The target is the arginine repressor from Kingella kingae.

Target sequence: MAWLREILNKQPNIEVTEQGIVNRSMYQYNQLIEWQDINAFELRHYGQYMIIVHTKQPEKYLVQLKAMPHFIAYLNKMTCGQTIFLVLAGYDERTATIFMDYLQEQLTQFQAA

Starting minibinder sequence: DPETKLEIAAIAVAAQQILQENGMSSDPTEEEAEEVIKEAAKKAGVDSPKVIELVIEIAKEILKASQ

All structures here are predicted, and every change in binding is a computational model's judgment of those structures, with nothing measured.

The first candidate carries P28E, in the loop after the binder's first helix, and it ranks about level with the starting design. The proline only grazes target M68, whereas the glutamate rests against it more fully. A charged side chain probably earns little from lying beside a methionine, and the starting design remains the template.

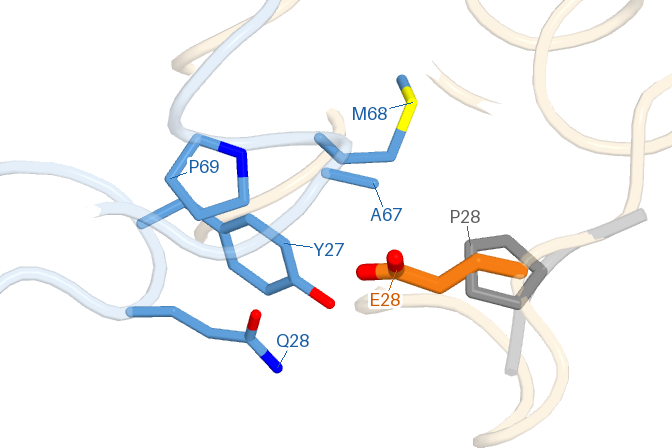
P28E near target M68, with the old side chain in gray, the new one in orange and target residues in blue. Throughout, dashed lines are the polar contacts of just the one model drawn; the text counts only contacts that most of the models share.

V13A, on helix 1, gives a predicted gain. The valine sits against target Y46 and M50; the alanine keeps only Y46, but binder A9, a turn away, now reaches that tyrosine too. Removing a branched side chain may let the helix settle closer to the ring, and alanine is also the better helix former. This candidate becomes the template.

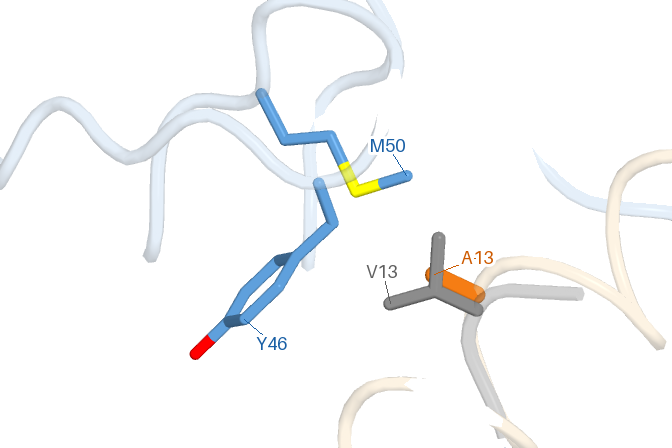
V13A beside target Y46 and M50.

Farther along helix 1, Q20W makes no appreciable difference to predicted binding. The glutamine hydrogen bonds to the backbone of target Y27, while the tryptophan spreads over target N13, S25, M26 and Y27 without that bond. Added surface seems roughly to repay the lost polar contact, and the template keeps its glutamine.

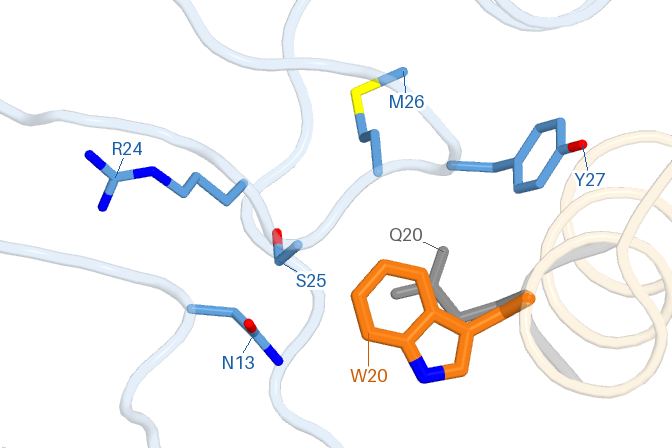
Q20W with target N13 and the R24 to Y27 loop.

M24R, just past the end of helix 1, is predicted to be harmless. Binder M24 lies against target M68 and uses its backbone to hydrogen bond to target Y27. The arginine holds no stable contact, and the bond from binder Q20 to the Y27 backbone goes as well. The contacts do not explain why these losses cost so little. The mutation is not kept.

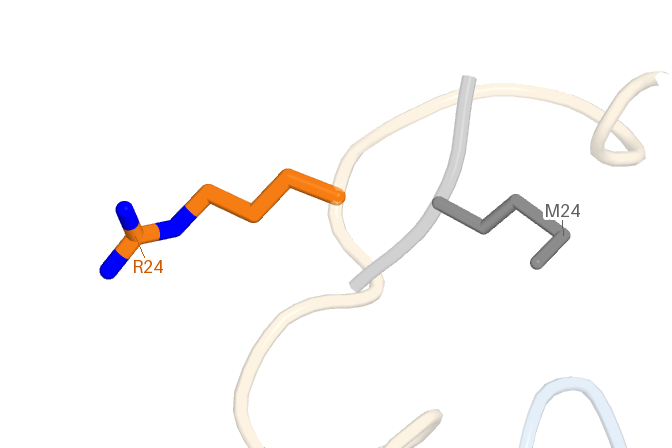
M24R, with the old binder superimposed on the new pose and no target residue near enough to draw.

The combination Q16R+Q20K+I62V produces a large predicted loss. On helix 1, R16 touches target M26 and V87 but lacks the glutamine's hydrogen bonds to the backbone of target S25 and Y27, and K20 merely skims that loop, with no bond to Y27. On helix 3, the shorter V62 retains target H70 and F71 but loses A67 and Y74. Binder A13 also comes away from target Y46. With both polar and hydrophobic contacts eroded, this candidate cannot assign the loss to any one mutation, and it is dropped.

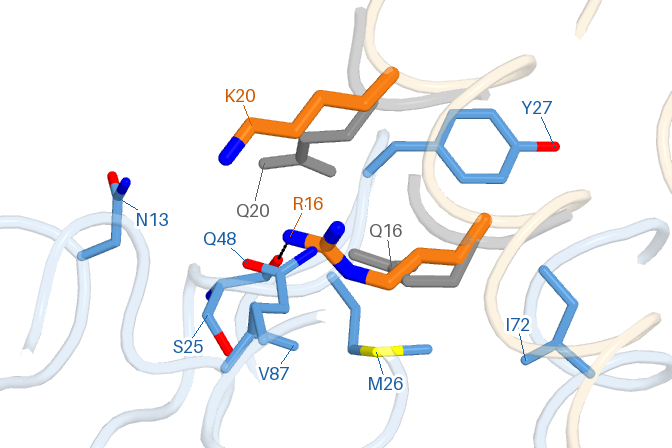
Q16R and Q20K among target N13, S25, M26, Y27 and V87.

With Q17S, on helix 1, the ranking hardly moves. Glutamine and serine alike only brush target Q48, so this looks like a rim position where shortening the side chain gives up little. The template is unchanged.

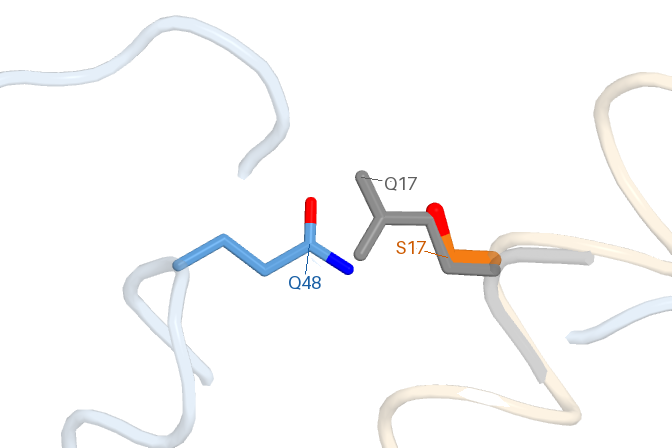
Q17S next to target Q48.

I8L, early in helix 1, is computed to be neutral. The isoleucine meets target L75 and T79, and the leucine shifts to M78 on the same target helix. Nearby, binder V55 picks up target L75 as binder I58 lets it go, and binder Q17 closes on target Q48. This reads as one hydrophobic arrangement exchanged for a comparable one, and I8 stays.

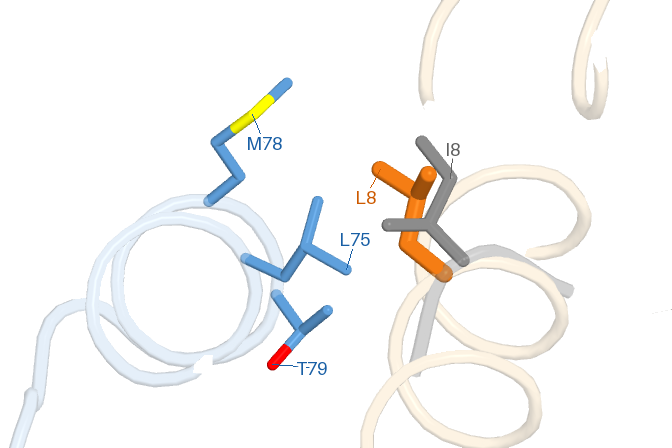
I8L facing target L75, M78 and T79.

A12S, in the middle of helix 1, ranks alongside the template. The serine preserves the alanine's contact with target L75 and adds a hydrogen bond to target N76, while binder V55 gains contact with L75. A hydroxyl has to shed water to enter an interface, which may cancel what the bond provides. This candidate is not adopted.

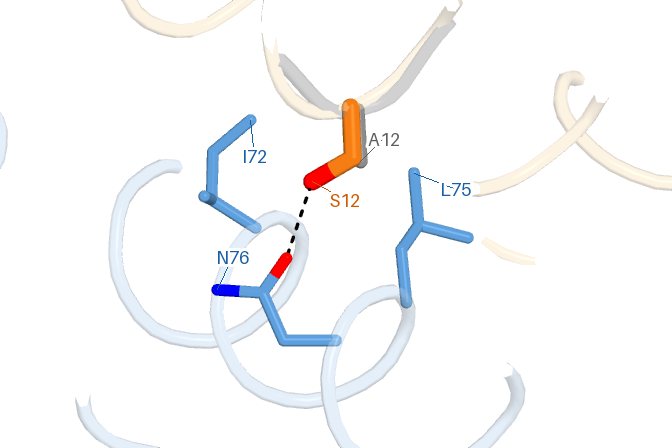
A12S with target I72, L75 and N76.

Q16T ranks far worse. Binder Q16 reaches across to hydrogen bond with the backbone of target S25 and Y27 while lying against M26 and I72. Threonine makes only glancing contact with target Y27, I72 and V87, and binder Q20 loses its own bond to the Y27 backbone. The exposed main chain of this loop apparently needs a partner with glutamine's reach and its amide, which can both donate and accept hydrogen bonds. Q16 is retained.

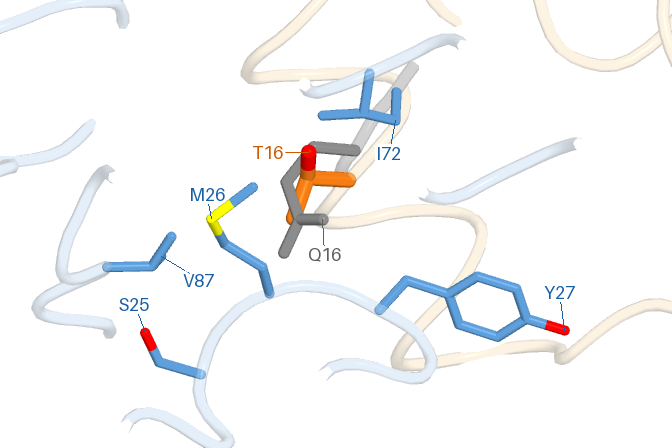
Q16T amid target S25, M26, Y27, I72 and V87.

Together, M24Y+I58M+A59W are computed to be strongly unfavorable. Binder Y24 keeps its backbone bond to target Y27, but its side chain leans on Y27 in place of M68. On helix 3, M58 loses target F71, and W59 extends beyond F71 to target A67 and M68. Binder A33 parts from M68, and although binder Q16 and Q20 both gain packing against Y27, Q20 loses its hydrogen bond there. The tryptophan may crowd a closely fitted patch, but its effect is not isolated. None of the three is kept.

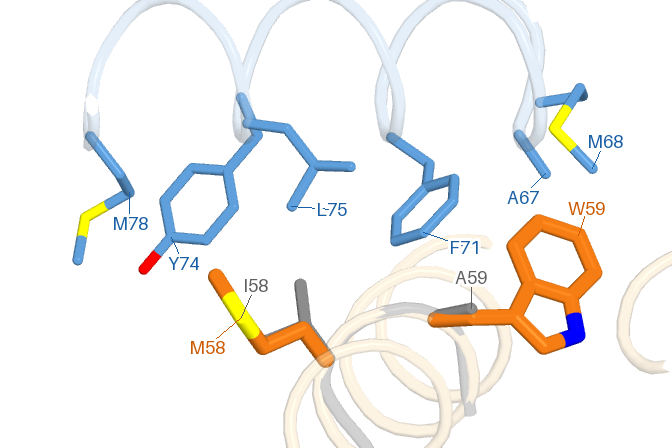
I58M and A59W along target A67, M68, F71, Y74, L75 and M78.

E21R, late in helix 1, brings neither a predicted gain nor a loss. Neither side chain engages the target in a lasting way, and the only new contact is between binder Q17 and target Q48. Indifference to a charge reversal suggests a position facing solvent. The template keeps E21.

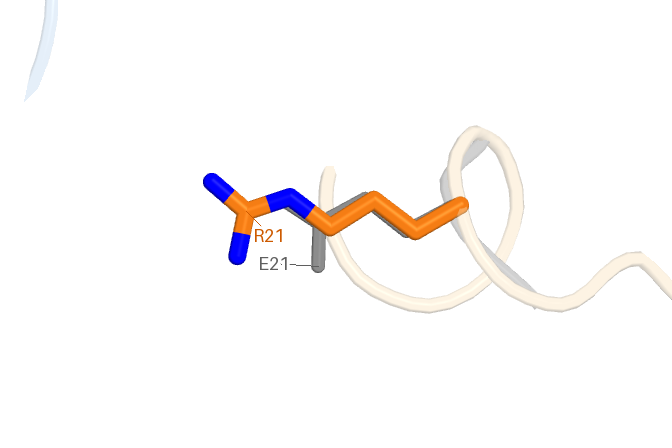
E21R, with no target residue close enough to be shown.

On helix 3, A59I is predicted to be harmful. The alanine sits against target F71, and the isoleucine adds target M68 with no contact lost, so the contacts alone do not account for the result. A plausible reading is that the space suits a methyl group and anything much larger strains the fit, which would also agree with the candidate containing A59W. Alanine stays.

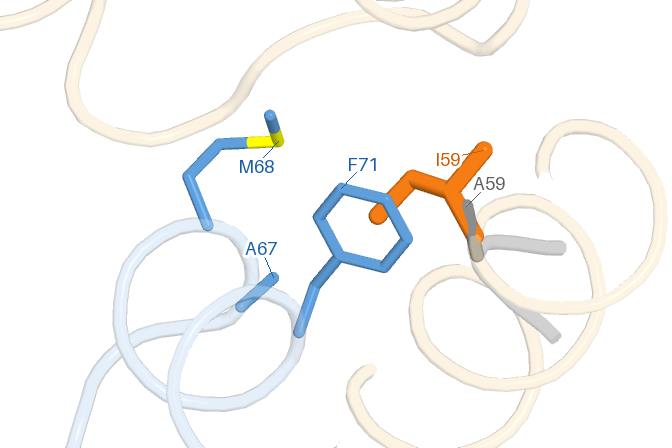
A59I against target A67, M68 and F71.

A12V ranks worse than the template. The valine reaches target I72 as well as L75, and binder I8 gains target M78, but binder A9 loses target T79 and binder I58 loses target F71. Since serine is tolerated here, the likely trouble is branched bulk, which may nudge the binder out of its seat along the target helix. The mutation is discarded.

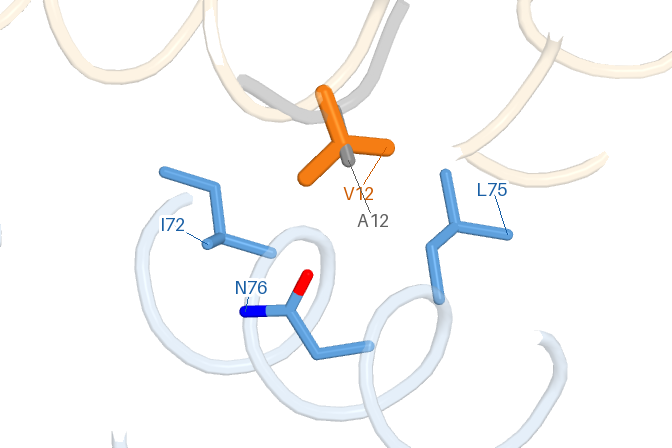
A12V opposite target I72, L75 and N76.

Q20K on its own is computed to be favorable. The glutamine's hydrogen bond to the backbone of target Y27 gives way to one from the lysine to the backbone of target R24. A long, flexible chain ending in an amine is well suited to reaching a loop carbonyl, and this bond may have better geometry. The loss with Q16R+Q20K+I62V therefore probably arises from the other mutations or from their combination with K20. The template now carries V13A+Q20K.

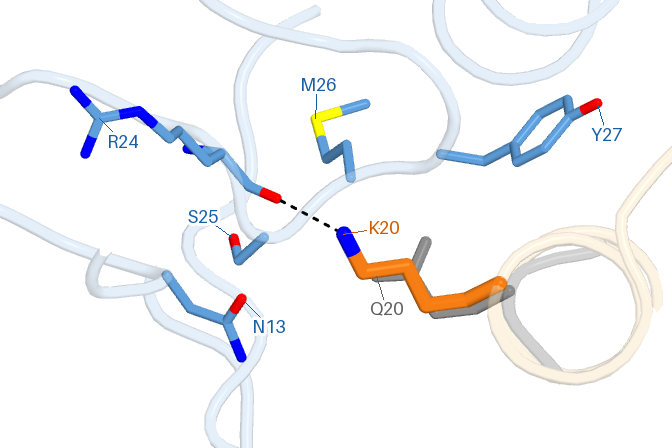
Q20K beside target N13, R24, S25, M26 and Y27.

A large predicted loss follows from Q16W. The tryptophan covers target S25, M26, Q48, I72 and V87, yet the hydrogen bonds to the S25 and Y27 backbone disappear. Binder K20 also loses its bond to target R24, and binder I62 leaves target A67. Arginine, threonine and tryptophan at position 16 all forfeit the same backbone bonds, which suggests that the glutamine's polar fit matters more than the surface covered. The template stands.

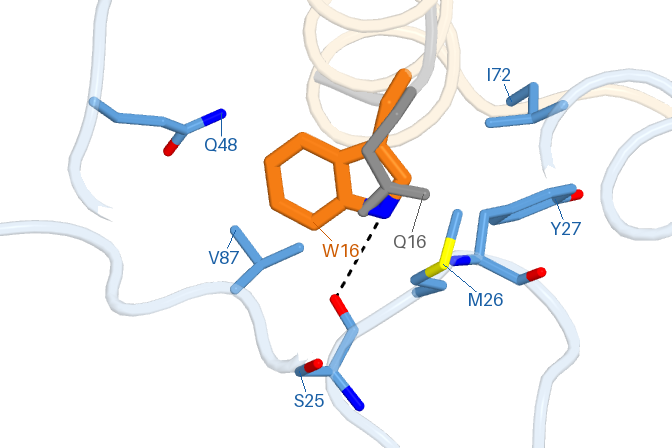
Q16W surrounded by target S25, M26, Y27, Q48, I72 and V87.

The candidate with A10L+A12S+S26D ranks better. Binder A10 and S26 have no persistent target contact, but L10 now reaches from helix 1 to target Y46, and D26, in the loop, forms a salt bridge with target K66 and a hydrogen bond to target Q28. Binder S12 again bonds to target N76. Binder L6, P28 and V55 also gain contact with target Y46, M68 and L75, respectively.

Leucine against an aromatic ring and aspartate beside a lysine are both sensible matches. A12S alone is neutral on the earlier template, which points toward the other two or a joint effect, though their shares cannot be separated. All three enter the template.

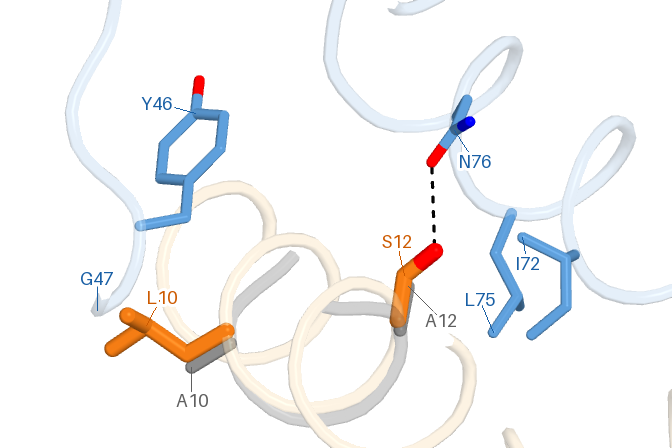
A10L and A12S with target Y46, G47, I72, L75 and N76.

S12E is computed to be unfavorable. The glutamate stretches across target I72, L75 and F85 and gives up the hydrogen bond to target N76. Binder A13 loses target M50, which it touches in this template, while binder Q17 gains target Q48. Burying a carboxylate among hydrophobic side chains is probably costly, and, as with valine, size may count against it too. Serine remains.

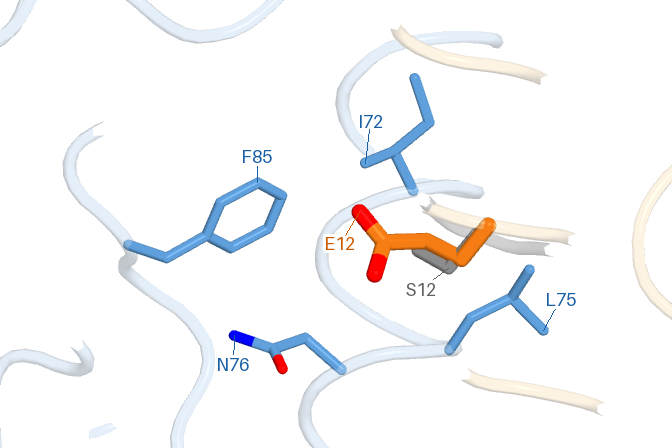
S12E among target I72, L75, N76 and F85.

The best design overall is A10L+A12S+V13A+Q20K+S26D, which ranks far better than the start and has a confidently predicted interface.

Final sequence: DPETKLEIALISAAAQQILKENGMSDDPTEEEAEEVIKEAAKKAGVDSPKVIELVIEIAKEILKASQ

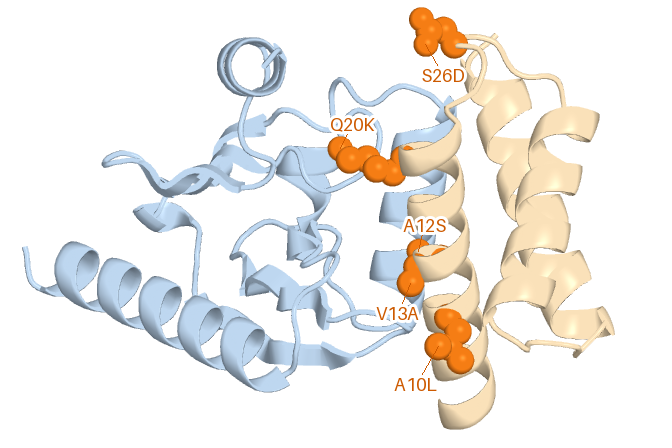
The final complex, with the target in pale blue, the binder in pale orange and the side chains that differ from the start as orange spheres.

The predictions favor a binder that is polar toward the backbone of the target's R24 to Q28 loop and hydrophobic toward its helical surface from A67 to T79. At the loop, glutamine at binder position 16 is the clearest preference, supported by lysine at 20. Aspartate at 26, pairing with target K66 and Q28, belongs to a favorable combination. The helical surface, especially target M68, F71 and L75, is covered by binder I8, L19, I37, V55, I58 and I62, although most of these are not tested singly. Around target Y46, the favored arrangement has alanine at binder position 13 and, from that same combination, leucine at 10.

The predictions also favor keeping the binder's close approaches small, with alanine or serine at 12 and alanine at 59. They disfavor branched or charged bulk at 12, a larger residue at 59, and trading the backbone hydrogen bonds of Q16 for extra surface. The single mutations tried at binder positions 8, 17, 21, 24 and 28 change predicted binding very little, so those sites appear to allow some latitude.